# Antibody substitutions against a CASTOR ACT domain-containing protein

Target, a CASTOR ACT domain-containing protein from Sphingomonadaceae (possibly one domain of it): MPGESELATLLRDLKPMLAEEEHGFVTIPIGSGWPQGLVPVATFAETEGASVIALSSILDGIGLEYEEGWAKITIGATSALSAVGLTAKIAAALAETGISANIVAAYHHDHVFVPWARRDEAMAVLENLSKVQE

Starting antibody Fv, with heavy (HC) and light (LC) chains each numbered sequentially: VH: EVKLVESGGGLVQPGGSLKLSCAASGITFSEYSMSWVRQTPEKRLEWVAYIRKTGRRKYYPDTVKGRFTISRDNAKNSLYLQMSSLRSEDTAMYYCARAIPYYGASMNFDVWGAGTTVTVSS VL: DIQMTQSPSSLSASLGGKVTITCKASQDIGNWLAWYQHKPGKGPRLLIQYTSNLQPDIPSRFTGSGSGRDYSFSISNLEPEDIAIYYCLQTNKFRTFGGGTQLEIK

A model of the two together, with the target as the first chain:
Amino acid sequence: MPGESELATLLRDLKPMLAEEEHGFVTIPIGSGWPQGLVPVATFAETEGASVIALSSILDGIGLEYEEGWAKITIGATSALSAVGLTAKIAAALAETGISANIVAAYHHDHVFVPWARRDEAMAVLENLSKVQE
Amino acid sequence: EVKLVESGGGLVQPGGSLKLSCAASGITFSEYSMSWVRQTPEKRLEWVAYIRKTGRRKYYPDTVKGRFTISRDNAKNSLYLQMSSLRSEDTAMYYCARAIPYYGASMNFDVWGAGTTVTVSS
Amino acid sequence: DIQMTQSPSSLSASLGGKVTITCKASQDIGNWLAWYQHKPGKGPRLLIQYTSNLQPDIPSRFTGSGSGRDYSFSISNLEPEDIAIYYCLQTNKFRTFGGGTQLEIK
């Protein structure tokens, strides 16, 4: 569309996709070995150790203690890591409905982690966000 | 002061049922995953049940799966173990144990009760 | 299932001496190993996590080491209060205790 901002284009083509499986968050303390069988969805190095997001099925199969109850929504629109405003709009829209969000800006896509129990509401919020940009 | 107190142990016949309770005090109980661990007469330690802080996820070893049910009532700061189809090899001292949440992937137990004895004998 | 073989099953040692207990896992457990002390009439007490990390208020004469499948636990400067059963616990995949080691002071 002529005259549209880069942000408006990204929002119009947001294409949120809800992963079928529940995810969990776990920390692997500094100085610890990597648990055998842990296949991460994401990792982040922190002073305390590795922060890890993984499928609940993987975490349960190992028997790890973790923070349960997270759904992953992948933002189908591809964006540059430096794209202005997209993360802010997504976070604001979810916050307006009281939905907690943890956003991971990966190389190809943003991924949004929301409470599993509210995953359908979160999808509706993001789909509506795309709709109002038309 | 954190304290865990088990109760409900006793003598029961093979095939019978028993419900153990654990009362917690001095903690915000709902923030901790909990476990039952038993010590056999041979002095072996065996974990027998584990429940996450929300109660949504429960785990058992194959030796008790289908016969034991762990549950919790966070409003009453209480942990339970419902045991059924009891066998002589279930004879043990049963301990209530609190999991250490801050060590994430590895689950160790930093607070234990003094135990309650279950004897399965005809 | 990960199996833990703990040895010896019993030990006798002199006050002020040193003892070493070993645990061998059936597979690599990546340092996810703990040591517990258990005295009659009480619940077990966690001493060491992650192979070598001493819990608060545990004296430094308790030490742990190892990697892969092979782990060791030592007590130096033995005191009468150290009479107990000691257990390793692997936490790499669920939980498996070693068979225990009864320590006596002669």

All structures and outcomes here are computational predictions, not laboratory measurements.

## HC R52S

Problem: What happens when this CDR-H2 arginine shrinks to serine?

Solution: Predicted binding is stronger, and this variant becomes the baseline. The arginine forms a salt bridge with target E65, hydrogen-bonds to the L64 backbone and lies against Y66 and E68. Serine simply hydrogen-bonds to target E68, while HC Y59 takes over the backbone bond and HC R57 reaches target S56. Removing bulk may let these neighbors settle closer.

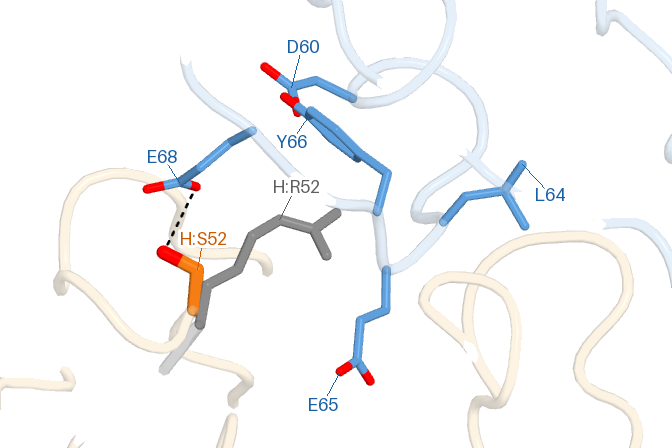
HC R52S (old side chain gray, new orange) with target D60, L64, E65, Y66 and E68 (blue). Here and below, any dashes link polar atoms that lie close in one sampled model; the text counts only contacts that most of the models share.

## HC R57Y/Y59R

Problem: Can an arginine and a tyrosine in CDR-H2 trade places?

Solution: The swap is predicted to bind far worse, so the baseline stays. Beforehand, HC R57 forms salt bridges with target E22 and D60, and HC Y59 hydrogen-bonds to target D60 and the L64 backbone. The variant cannot be placed reliably, but its unchanged net charge suggests that where each group sits matters.

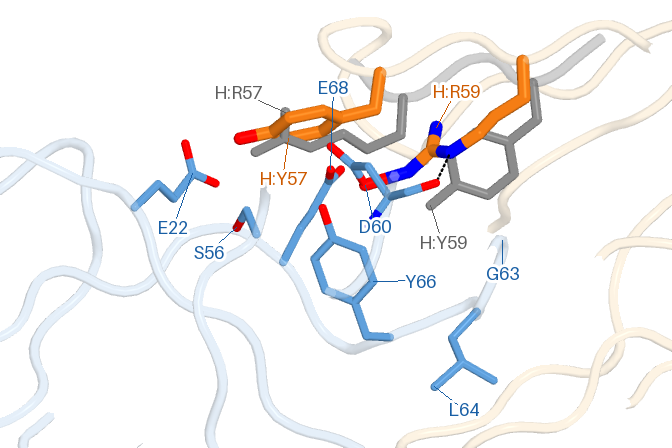
HC R57Y/Y59R with target residues including E22, D60 and L64.

## HC G104T and LC F94V

Problem: How does threonine in CDR-H3 combine with valine in CDR-L3?

Solution: Predicted binding is much weaker, and both are dropped. HC G104 only grazes target V26 and E65, whereas LC F94 rests against target G61, I62 and G63. Losing the ring or glycine's flexibility could be responsible, but there is no dependable structure to consult.

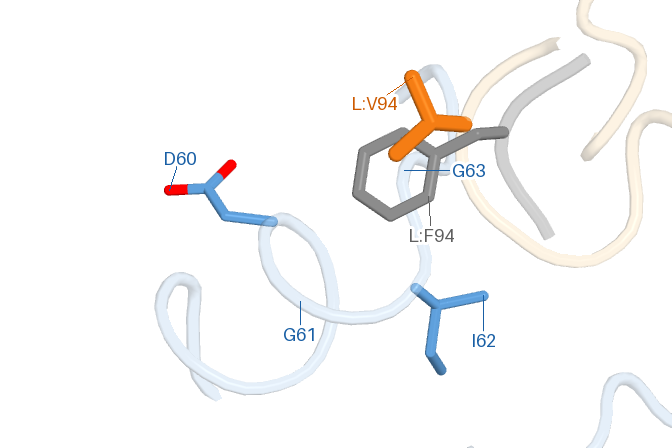
LC F94V with target D60, G61, I62 and G63.

## HC K53E/T54S

Problem: What does a charge reversal in CDR-H2 do alongside a trimmed threonine?

Solution: The pair is predicted to diminish binding and is not kept. The salt bridge from HC K53 to target E67 disappears, and glutamate finds no lasting partner on this acidic stretch. HC S54 preserves threonine's hydrogen bond to target E68.

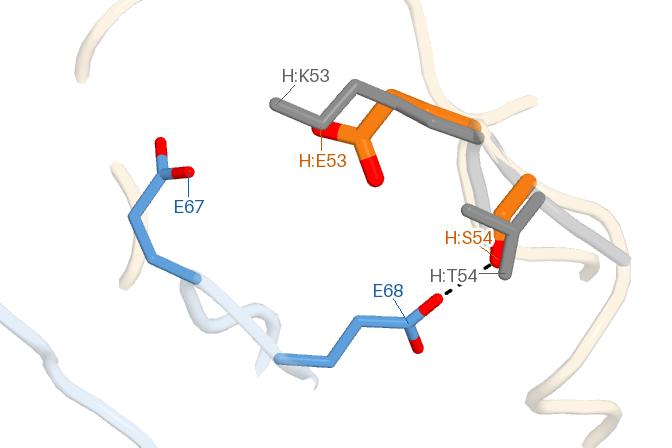
HC K53E/T54S with target E67 and E68.

## HC Y59E

Problem: How does glutamate compare with this CDR-H2 tyrosine?

Solution: Predicted binding is far weaker, leaving the baseline in place. Tyrosine's hydrogen bonds and packing across target D60, G63 and L64 give way to a negative charge near D60, which probably repels it. HC R57 also loses its links to target E22 and S56.

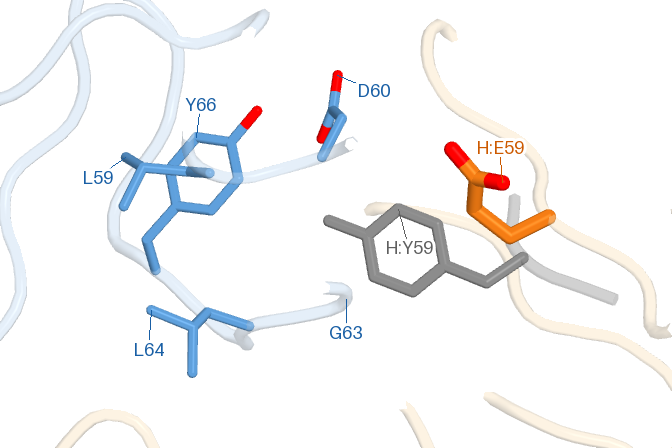
HC Y59E with target L59, D60, G63, L64 and Y66.

## HC G104S and LC N92S

Problem: What follows from placing a serine in both CDR-H3 and CDR-L3?

Solution: Predicted binding is essentially unchanged, and the baseline stands. HC S104 sits against target E65, which glycine only skims, while LC position 92 remains peripheral, near target Q36 and I62. Glycine thus seems dispensable at HC position 104.

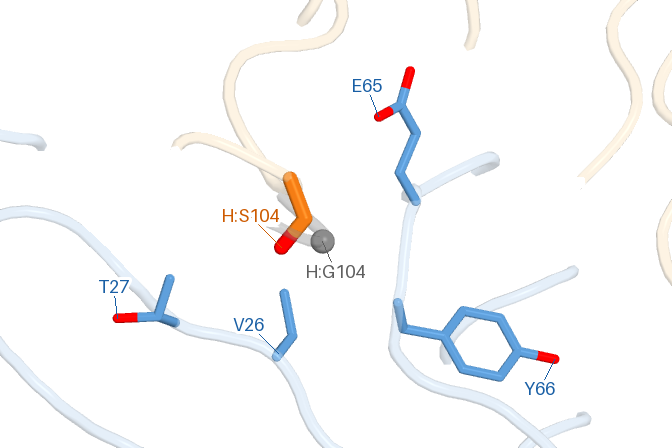
HC G104S with target V26, T27, E65 and Y66.

## HC T54S

Problem: What does this CDR-H2 substitution do alone?

Solution: The variant is predicted to bind about as well as the baseline and is not adopted. Both side chains carry a hydroxyl and hydrogen-bond to target E68, so threonine's methyl appears unimportant. This points to HC K53E as the cause of the earlier pair's loss.

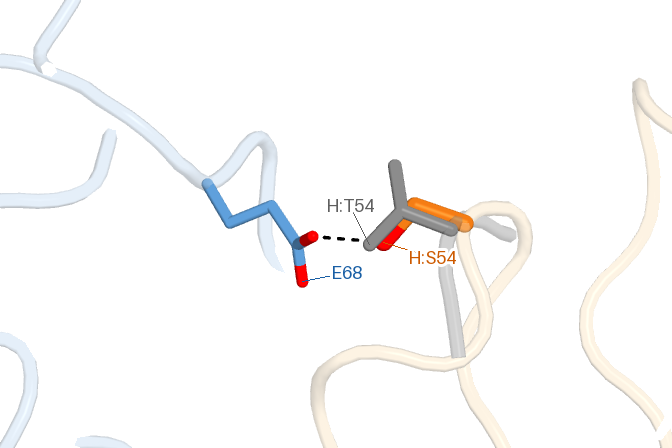
HC T54S with target E68.

## LC Y50I/N92S

Problem: How does isoleucine in CDR-L2 fare together with the CDR-L3 serine?

Solution: The pair is predicted to boost binding, and both enter the baseline. LC Y50 lies against target P29, while isoleucine meets both P29 and G31. LC S92, like asparagine, only brushes the target. A compact nonpolar side chain may suit this proline and glycine loop, although its effect is not isolated.

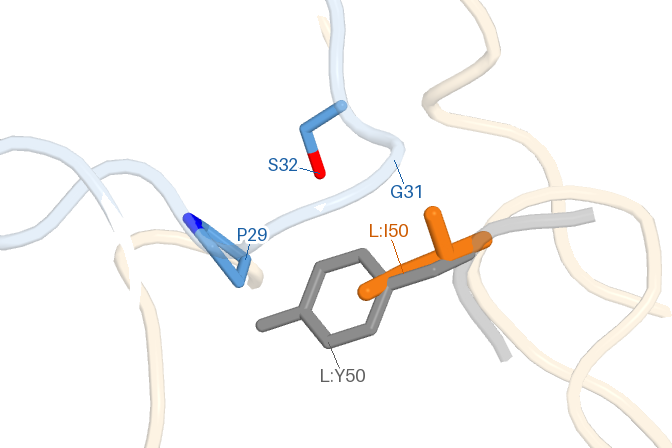
LC Y50I with target P29, G31 and S32.

## HC S106P and LC I50Y

Problem: What if proline enters CDR-H3 as tyrosine returns to CDR-L2?

Solution: This variant is predicted to bind worse and is discarded. Isoleucine's packing gives way to glancing contact with target P29 and S32, and LC W32 loses its packing against target P29. That fits a preference for isoleucine, but proline could also distort CDR-H3, even though HC position 106 has no lasting target contact before or after.

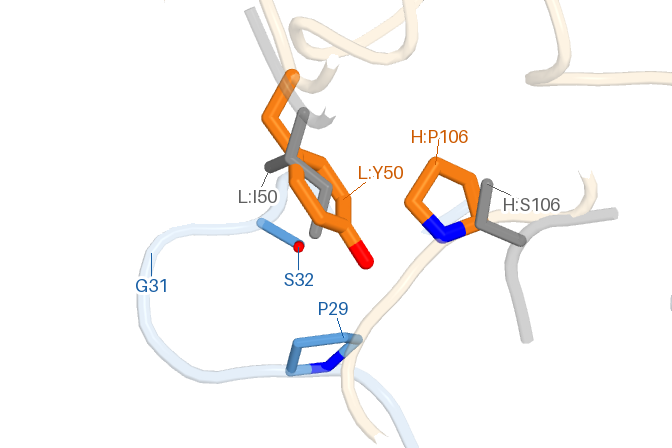
LC I50Y and HC S106P with target P29, G31 and S32.

## HC Y59I

Problem: Can isoleucine stand in for tyrosine in CDR-H2?

Solution: Predicted binding is weaker, so tyrosine stays. Isoleucine hardly reaches target D60, losing the hydrogen bonds to D60 and the L64 backbone along with the packing against G63. The penalty is milder than with glutamate, plausibly because no repelling charge is added.

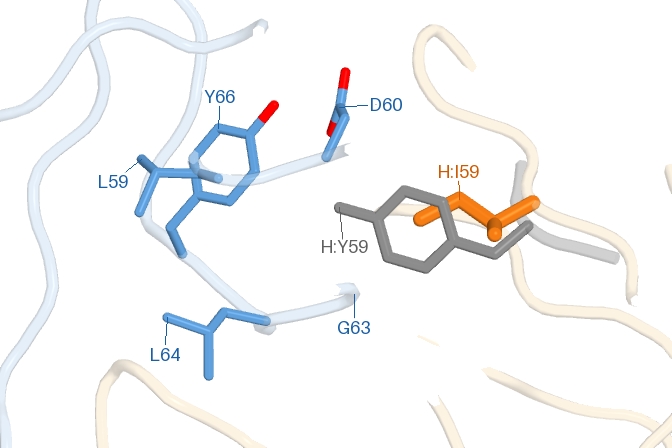
HC Y59I with target L59, D60, G63, L64 and Y66.

## HC Y102K

Problem: Does an added positive charge in CDR-H3 matter?

Solution: Predicted binding holds level, and the baseline is retained. Neither tyrosine nor lysine engages the target consistently, so the charge has no regular partner. New contacts from HC Y50 and HC A105 to target E65 bring no evident benefit.

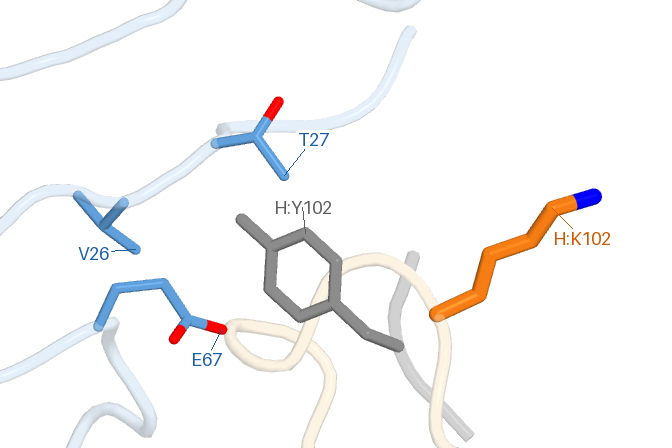
HC Y102K with target V26, T27 and E67.

## HC S33K

Problem: What does lysine do in place of this CDR-H1 serine?

Solution: It is predicted to diminish binding sharply and is left out. Serine's hydrogen bond to target E65 becomes a salt bridge, and lysine also bonds to the target Y66 backbone. However, HC R56, R57 and Y59 lose contacts with target E68, S56 and G63, respectively. The longer side chain may displace CDR-H2, costing more than it contributes.

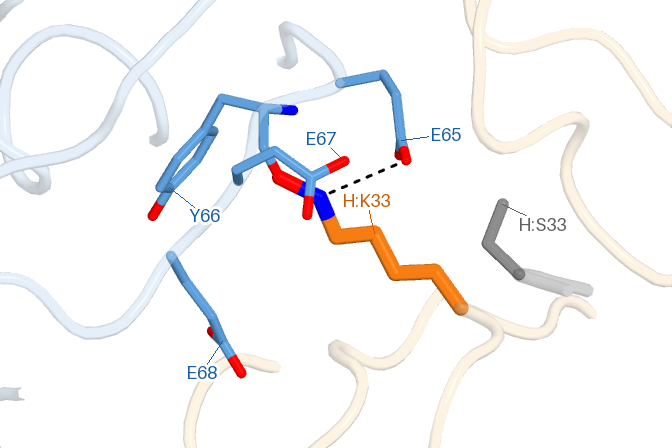
HC S33K with target E65, Y66, E67 and E68.

## HC R57H/Y59I

Problem: How do histidine and isoleucine work together in CDR-H2?

Solution: The variant is predicted to bind much worse, and neither is kept. Histidine offers hydrogen bonds to target E22 and D60 in place of arginine's salt bridges. Isoleucine touches target D60 but lacks tyrosine's hydrogen bonds. The loss exceeds that of HC Y59I alone, suggesting that mostly neutral histidine adds a penalty.

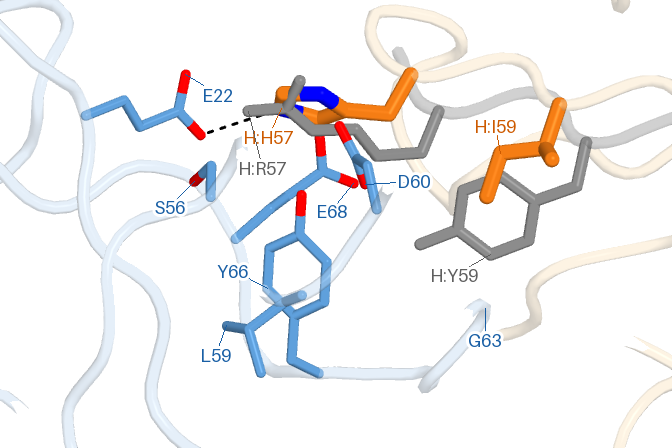
HC R57H/Y59I with target residues including E22, D60 and E68.

## HC R57N

Problem: What changes when asparagine replaces this CDR-H2 arginine?

Solution: Predicted binding is weaker, so arginine remains. Asparagine hydrogen-bonds to target Y66 and E68 but gives up the salt bridges to E22 and D60 and the bond to S56. Polarity alone apparently cannot replace reach and positive charge.

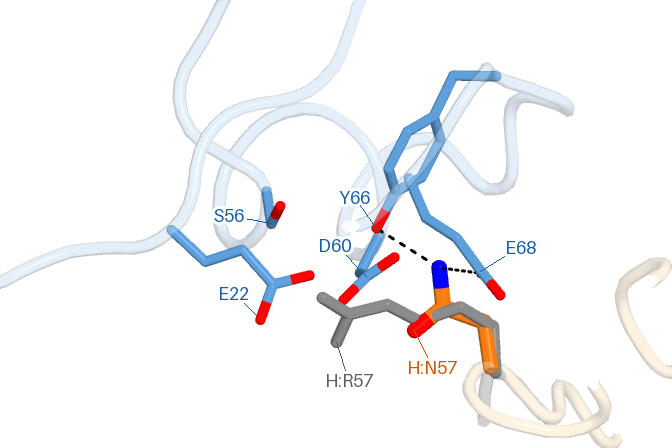
HC R57N with target E22, S56, D60, Y66 and E68.

## HC A99N/Y102D

Problem: What is the effect of asparagine and aspartate in CDR-H3?

Solution: Predicted binding is about the same, and the baseline carries on. HC N99, like alanine, only grazes target E65, as does HC D102, where tyrosine has no lasting contact. Tolerance of either charge suggests that HC position 102 lies outside the core interface.

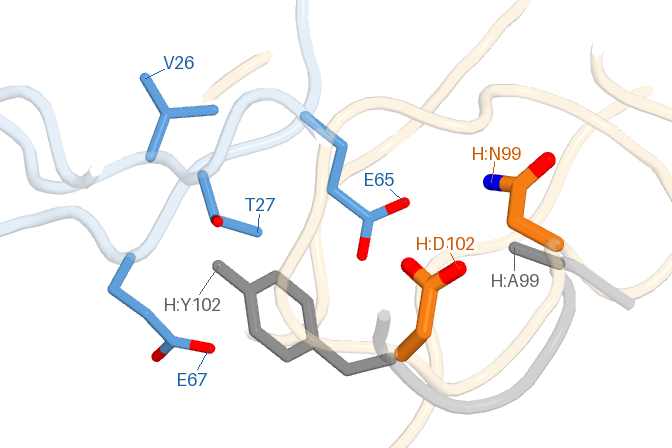
HC A99N/Y102D with target V26, T27, E65 and E67.

## HC R52S and LC Y50I/N92S: the final design

The best design carries these three substitutions and is predicted to bind far better than the start, with moderate confidence in its modelled interface.

Final sequence: VH: EVKLVESGGGLVQPGGSLKLSCAASGITFSEYSMSWVRQTPEKRLEWVAYISKTGRRKYYPDTVKGRFTISRDNAKNSLYLQMSSLRSEDTAMYYCARAIPYYGASMNFDVWGAGTTVTVSS VL: DIQMTQSPSSLSASLGGKVTITCKASQDIGNWLAWYQHKPGKGPRLLIQITSNLQPDIPSRFTGSGSGRDYSFSISNLEPEDIAIYYCLQTSKFRTFGGGTQLEIK

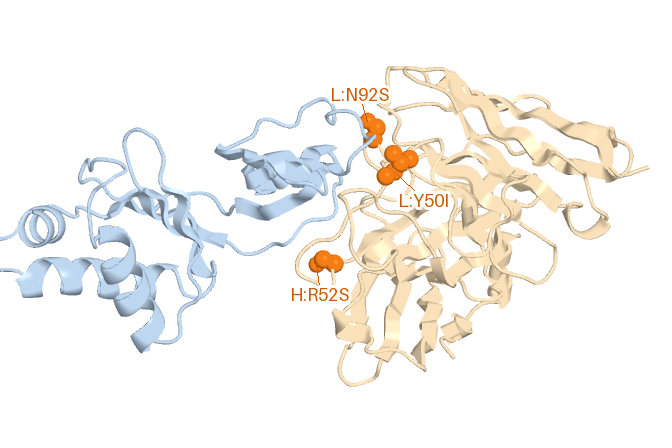
The final complex, with the target pale blue, the binder pale orange, and HC S52, LC I50 and LC S92 as orange spheres.

## What this target wants

The predictions favor precisely placed positive charges in CDR-H2: HC K53 facing target E67, HC R56 facing target E22 and E68, and HC R57 facing target E22 and D60. Around them, they favor small hydroxyl side chains at HC positions 33, 52 and 54, plus HC Y59, which combines packing with hydrogen bonding.

On the less charged surfaces, the favored design sets compact, nonpolar LC I50 against target P29 and G31, aromatic LC W32 around target P29 and P35, and aromatic LC F94 against target G61 to G63. These preferences are less certain, since none is tested alone.

The predictions argue against acidic residues at HC positions 53 and 59, long basic ones at HC positions 33 and 52, and replacing HC R57 or HC Y59. Even on this acidic target, positive charge appears to help only where it fits without disturbing its neighbors.